A tyrosine stood out at this site, set on a target helix among hydrophobic side chains and close to a strand available for backbone pairing. The target was a KH type-2 domain-containing protein from a Candidatus Lokiarchaeota archaeon, and its partner was a 94-residue minibinder. Computation, not measurement, supplied every structure and every verdict on whether a mutation strengthened, weakened or preserved binding.

Target sequence: MRRQLRVKKLLIIREEKTLLRLLYNFFPDPYVHDIRVHRNVYSGKIEIIVGFLSFVERGIAIGCRGEYIKAVNKLFEKNVSFGENKGFQVNIKCEVVKL

Starting binder: NIKEKELLDVKFKLKKSLIIDIMLDDDGIYFFILVKGNEVSATIEKIKGKENGFKVRVKLKNKDEKLKKDIKKNLKEAFKKQGLNNVEIEITFD

This is the structural model for those sequences.
Amino acid sequence: MRRQLRVKKLLIIREEKTLLRLLYNFFPDPYVHDIRVHRNVYSGKIEIIVGFLSFVERGIAIGCRGEYIKAVNKLFEKNVSFGENKGFQVNIKCEVVKL
Amino acid sequence: NIKEKELLDVKFKLKKSLIIDIMLDDDGIYFFILVKGNEVSATIEKIKGKENGFKVRVKLKNKDEKLKKDIKKNLKEAFKKQGLNNVEIEITFD
């Protein structure tokens, strides 16, 4: 590898009893305003929408070119299941809320 | 804005009791660690003078020699999967 790799982010994720608390572990820096959840009827996936009050906060949450939120989604796909609901897949998105 | 709050009560399950993952992008790494049943802190630093070398320190609140061994194995495996073989691992109990 020709380029020197740097540490972009280290996340220590605590065991949580609820999905809401677990999700907050992934966004320690920006202020999370709300979290909404719905099923996308076309894809069958659960969409989790993490809401922020500004584009600056959203930008922190998704990382450079959105690479952090992609990593979070991959980690969820590999390591989290929703029990009895086989085929449940989640897509976590970050959005600016309209007040 | 309408919230669909019932789905926040959906129960989830972690597939493993120890999750260590390393993901690369063009110029860096994201490092994730979760340990069920223990309290963990960690640091990761580059090793000066070694190409893509990293020093990982993990501190466990509760003594557990089996968990220490499992963390070390999983850390080495996670780095190796990304082609990163210059890793030093220090695991201590608080």

The binder's third strand paired with the target from Arg6 to Ile13, and binder Phe32 lay against that target tyrosine, Tyr68. Each design was compared with the template, the best binder so far. Below, residues belong to the binder unless assigned to the target.

## Design 1

Leucine in place of Ile2 and Ile29, tyrosine in place of Phe12 and isoleucine in place of Leu34 were together predicted to be advantageous. Tyr12, on the first strand, kept the ring's packing against target Leu19, Leu22 and Phe82 and added a hydrogen bond to the backbone of target Glu16. Leu29 extended the strand pairing to target Lys9. Either gain could have helped, and this design became the template.

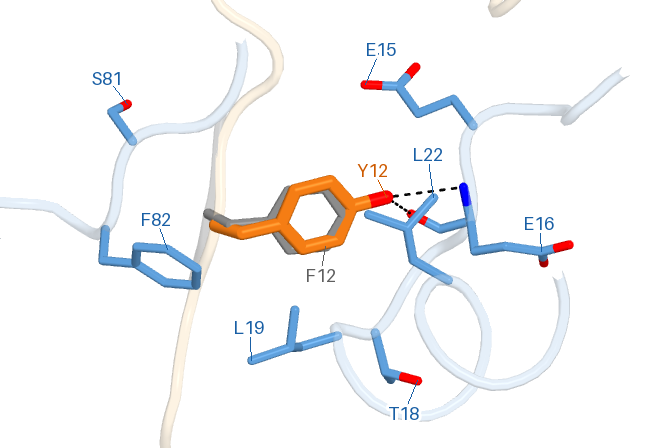
Tyrosine in place of Phe12 near target Glu16, Leu19 and Phe82, with the old side chain gray, the new one orange and target residues blue. The close-ups each come from a single predicted structure, whose polar contacts are dashed; the text goes by what most predictions agree on, which may be fewer bonds.

## Design 2

Phenylalanine in place of Leu7, serine in place of Leu14, tyrosine in place of Phe31 and arginine in place of Ile33 were predicted to be severely damaging. The binder could not be placed reliably, so the new contacts were unknown. Phe31 and Ile33 had paired with the target's strand, and a charge at 33, beside target Ile12, may have been hard to accommodate.

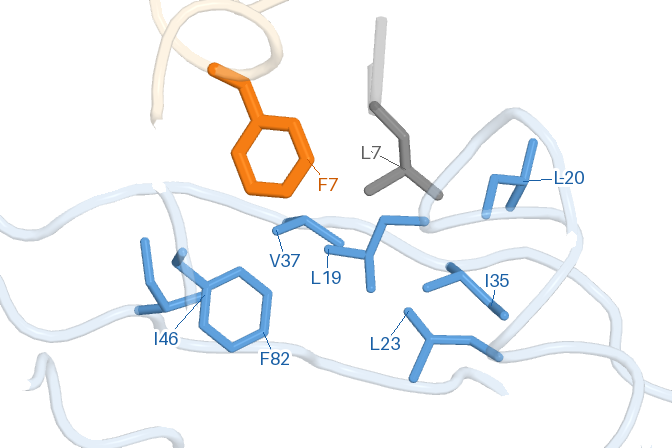
Phenylalanine in place of Leu7 near target Leu19, Val37 and Phe82, with the variant laid onto the earlier pose.

## Design 3

Damage was predicted from isoleucine in place of Glu4, phenylalanine in place of Leu29 and leucine in place of Tyr30. On the third strand, Leu30 no longer reached target Glu67, while Phe29 packed against target Arg6 and Val7 but lost the backbone bond to target Lys9. Asp27 also lost its pairing with target Arg6, suggesting that this end of the sheet had loosened.

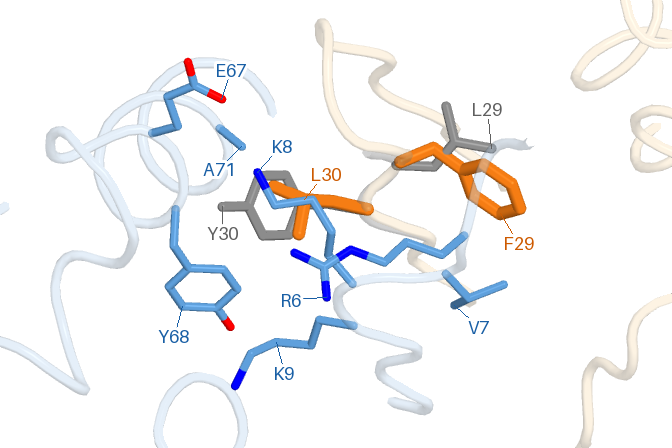
Leucine in place of Tyr30 and phenylalanine in place of Leu29, with target Arg6 to Lys9, Glu67 and Tyr68.

## Design 4

Valine in place of Met23, isoleucine in place of Val40 and proline in place of Lys46 were predicted to be tolerated. On the second strand, Met23 had spanned target Ala71, Lys74 and Leu75, whereas the shorter valine reached only Ala71. Ile40 drew away from target Ile12, and Pro46 lost a hydrogen bond to target Leu5. These contacts seemed dispensable, or were offset by a new bond from Asp21 to target Asn79. The template was kept.

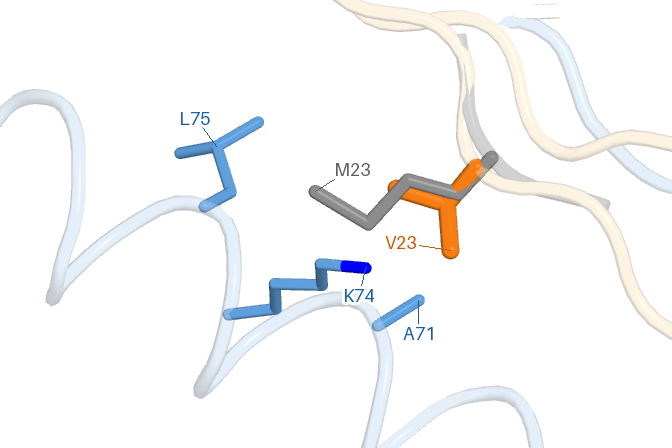
Valine in place of Met23, facing target Ala71, Lys74 and Leu75.

## Design 5

Phenylalanine in place of Lys3, isoleucine in place of Leu7 and aspartate in place of Asn52 proved heavily damaging in the prediction. In the first helix, Phe3 and Ile7 both packed against target Val37 and Ile46, but loop residue Asp52 lost asparagine's hydrogen bond to the backbone of target Leu5. Aspartate cannot normally donate such a bond, which may have outweighed the added packing.

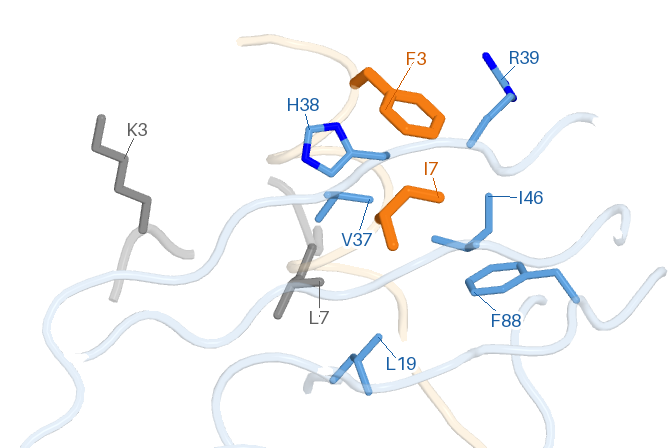
Isoleucine in place of Leu7 and phenylalanine in place of Lys3 near target Val37, His38 and Ile46, with the old binder laid onto the new pose.

## Design 6

Tryptophan in place of Val10, serine in place of Lys13, aspartate in place of Phe31 and tyrosine in place of Glu51 were predicted to be very damaging. Trp10, in a loop, reached target Phe88 but gave up valine's packing on target Leu19 and Val37. Asp31 lost target Val7 and the backbone bond to target Lys9. Its carboxylate now lay against target Leu10, probably a costly setting for a charge.

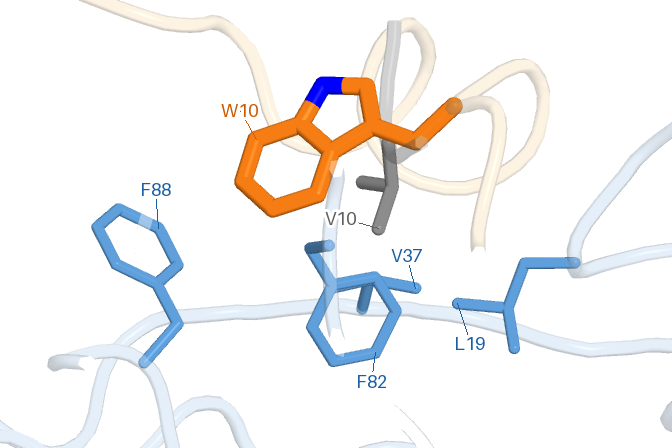
Tryptophan in place of Val10 among target Leu19, Val37, Phe82 and Phe88.

## Design 7

A large, damaging effect was predicted for tyrosine in place of Asn1 with phenylalanine in place of Leu24. Position 1 made no lasting target contact either way. On the second strand, Phe24 lost leucine's packing against target Leu5, and Asp25 and Asp26 came near the like charge of target Glu67. These modest shifts hardly explained so large a drop.

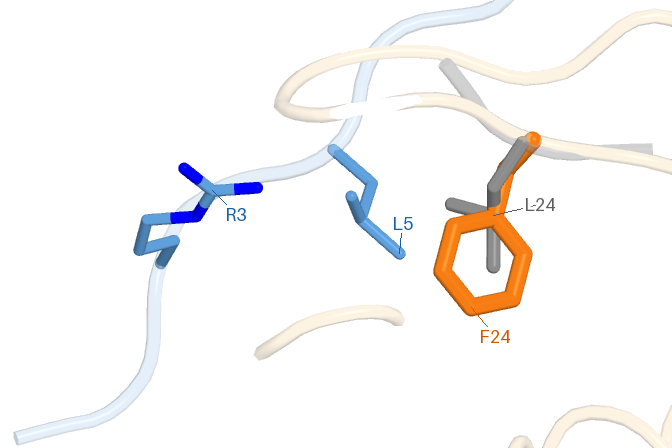
Phenylalanine in place of Leu24 near target Arg3 and Leu5.

## Design 8

Glycine in place of Lys11, phenylalanine in place of Tyr12, isoleucine in place of Leu29 and proline in place of Glu51 were predicted to be strongly damaging. Gly11 gained a backbone bond to target Gly83, and Ile29 kept its strand pairing. Phe12, however, lost the hydrogen bond to target Glu16 and the packing on target Phe82. The missing hydroxyl was one suspect, though glycine and proline could also have disturbed their loops.

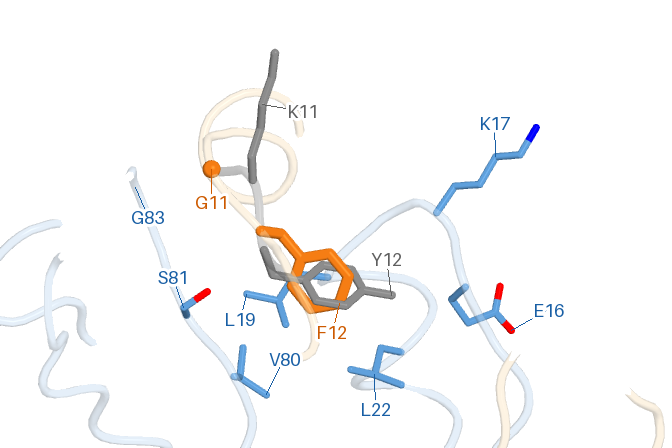
Phenylalanine in place of Tyr12 and glycine in place of Lys11, with target Glu16, Leu19 and Gly83.

## Design 9

With serine in place of Asp25, leucine in place of Phe31 and tyrosine in place of Phe32, the predicted effect was sharply damaging. Ser25 gave up the salt bridge to target Lys8, and Leu31 kept its pairing but lost target Val7. Tyr32 stayed against target Tyr68 but lost target Phe26 and Val72, as though the hydroxyl kept the ring from settling into this hydrophobic pocket.

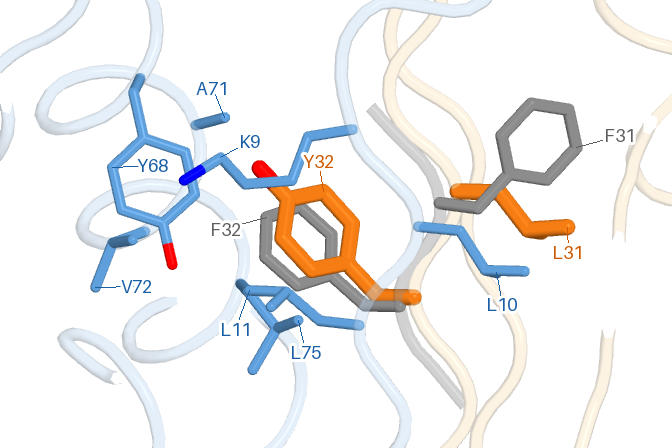
Tyrosine in place of Phe32 and leucine in place of Phe31, with target Leu10, Tyr68, Val72 and Leu75.

## Design 10

Tyrosine in place of Ile19 and asparagine in place of Thr43 were predicted to be damaging. Position 43 only grazed target Leu10 in either form. Tyr19, on the second strand, stayed on target Asn79 and added target Leu75, but Met23 lost that leucine and Phe32 lost target Phe26 and Val72. The new ring may have displaced better-placed neighbours.

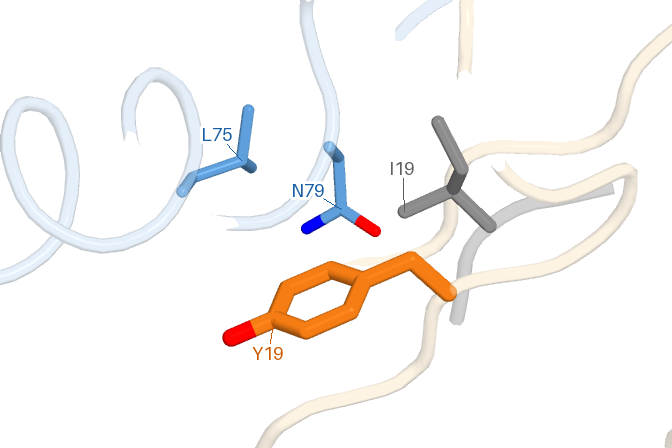
Tyrosine in place of Ile19 beside target Leu75 and Asn79.

## Design 11

Threonine in place of Tyr12, glutamate in place of Asp27, glutamine in place of Glu51 and leucine in place of Phe54 came out as highly damaging in the calculation. Thr12 still bonded to target Glu16 and touched the same hydrophobic residues, though with much less bulk. Loop residue Glu27 traded a salt bridge with target Arg6 for one with target Arg65, and Leu54 moved from target Val7 to Leu5. No single cause stood out.

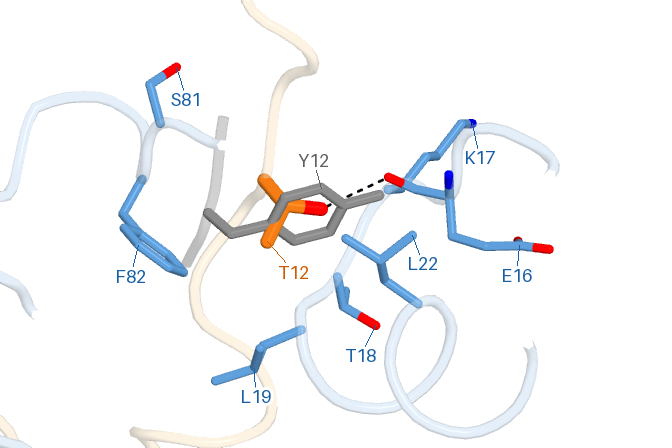
Threonine in place of Tyr12 near target Glu16, Leu19 and Phe82.

## Design 12

Phenylalanine in place of Tyr12, methionine in place of Phe32 and glutamine in place of Asn52 were predicted to be severely damaging. Phe12 again lacked the bond to target Glu16, and Gln52 lost the bond to target Leu5. Met32 held on to target Leu11, Phe26 and Leu75 but left Tyr68, Ala71 and Val72. Each mutation removed something, so the cost may have been shared.

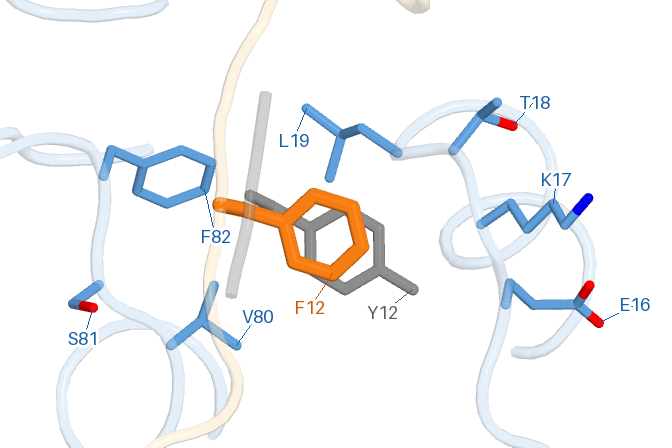
Phenylalanine in place of Tyr12 near target Glu16, Lys17 and Phe82.

## Design 13

An advantageous effect was predicted for isoleucine in place of Val35 with histidine in place of Glu51. Ile35 extended the third strand's pairing to target Glu15, although Leu29 lost its bond to target Lys9. Glu51 had only brushed the target's N-terminus, whereas His51 packed against target Met1 and Gln4 and hydrogen-bonded to the backbone of target Arg2. Both mutations plausibly contributed, and both entered the template.

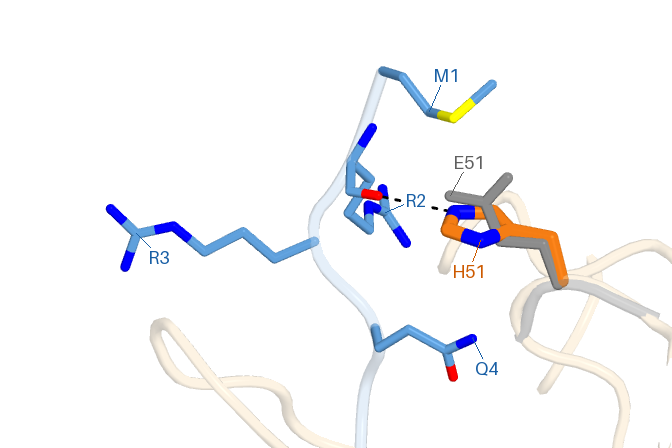
Histidine in place of Glu51 beside target Met1, Arg2, Arg3 and Gln4.

## Design 14

Asparagine in place of Lys3 and histidine in place of Asp25 were predicted to be damaging. Position 3 had no stable target contact before or after. His25, at the end of the second strand, still touched target Glu67 but lost the salt bridge to target Lys8. Like serine earlier, it lacked a negative charge, which suggested that an acid was useful here.

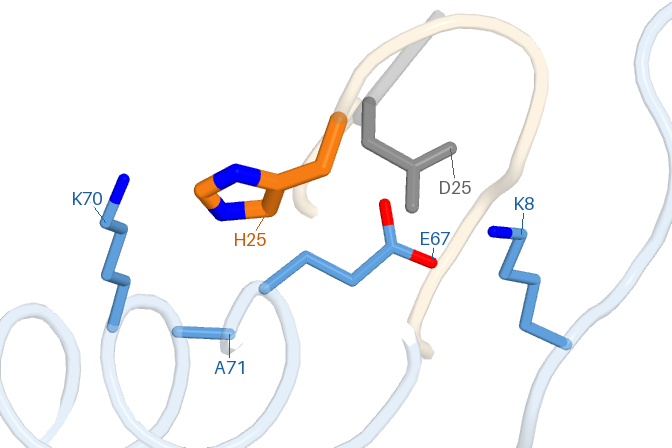
Histidine in place of Asp25 near target Lys8, Glu67 and Lys70.

## Design 15

Methionine in place of Phe32 and tyrosine in place of His51 were, by prediction, greatly damaging. Tyr51 still lay along the target's N-terminus, with a hydrogen bond to the backbone of target Arg3. Met32 again failed to reach target Tyr68 and Ala71. The repeated loss suggested that a flexible chain filled this pocket less well than a flat ring.

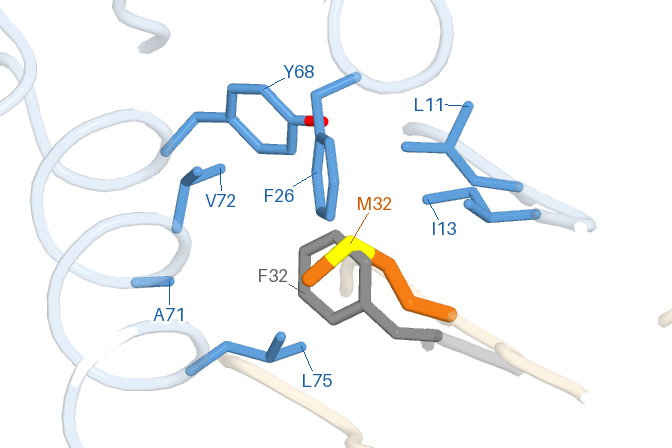
Methionine in place of Phe32 among target Leu11, Phe26, Tyr68 and Leu75.

## Design 16

Tyrosine in place of Lys3, glutamate in place of Asp25, tyrosine in place of Phe31 and lysine in place of Ile35 were predicted to be deeply damaging. Tyr3 reached target Val41 and Tyr42, and Glu25 switched the salt bridge from target Lys8 to Lys74. Tyr31 and Lys35 kept their backbone pairing. The contacts offered little explanation, though polar groups on the third strand may have been unwelcome.

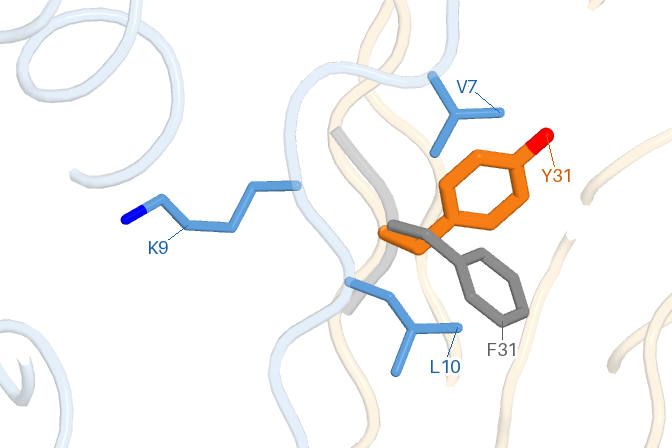
Tyrosine in place of Phe31 beside target Val7, Lys9 and Leu10.

## Design 17

Glutamate in place of Asp25, phenylalanine in place of Tyr30 and leucine in place of Phe31 were predicted to be advantageous. The longer Glu25 left target Lys8, lay along target Glu67, Lys70 and Ala71, and formed a salt bridge with target Lys74. Phe30 lost a hydrogen bond to target Lys8 but kept the ring's packing, and Leu31 preserved the pairing and the contact with target Leu10. Glu25 and Leu31 had each appeared in a design predicted to be much weaker, showing how little a combined result says about one member. All three were carried forward.

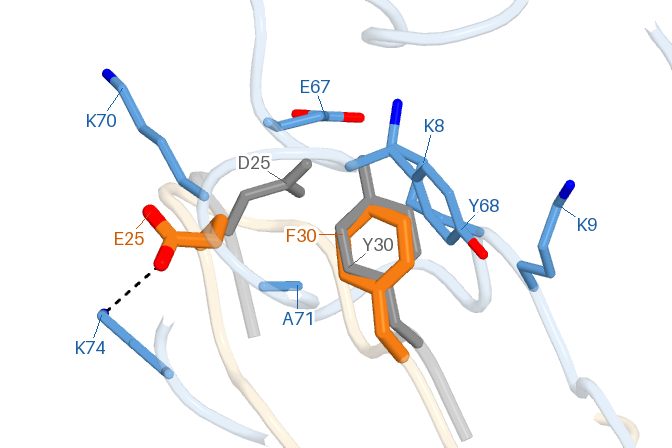
Phenylalanine in place of Tyr30 and glutamate in place of Asp25, with target Lys8, Glu67, Tyr68 and Lys74.

## What the predictions favored

Design 17 was the best overall, with a confidently modelled interface and far better predicted binding than the start. It combined the mutations of designs 1, 13 and 17.

Final binder: NLKEKELLDVKYKLKKSLIIDIMLEDDGLFLFIIIKGNEVSATIEKIKGKHNGFKVRVKLKNKDEKLKKDIKKNLKEAFKKQGLNNVEIEITFD

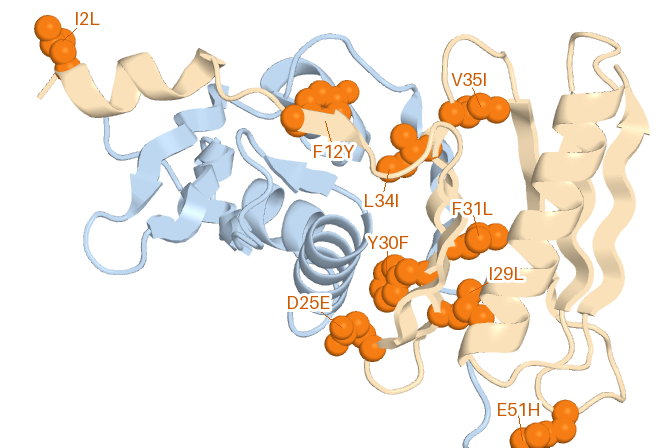
The final complex, with the target pale blue, the binder pale orange and side chains that differ from the start shown as orange spheres.

No mutation was tested alone, so the preferences below were inferred. The predictions favored a hydrophobic strand at positions 29 to 35, paired with the target from Arg6 to Glu15. Along it, they favored an aromatic ring at 30, phenylalanine at 32 in the pocket of target Leu11, Phe26, Tyr68 and Leu75, and a nonpolar side chain at 31 against target Leu10.

Around that strand, they favored tyrosine at 12, packed on target Leu19 and Phe82 and bonded to target Glu16, and an acid at 25 within reach of a target lysine. His51 and Asn52 held the target's N-terminal segment through its backbone, while Met23 and Lys46 appeared replaceable.

The changes to avoid were those seen only in designs with weaker predicted binding: charged or hydroxyl-bearing side chains at 31 to 33, methionine at 32, loss of the acid at 25, replacement of Tyr12 or Asn52, and bulky rings at 3, 10, 19 or 24.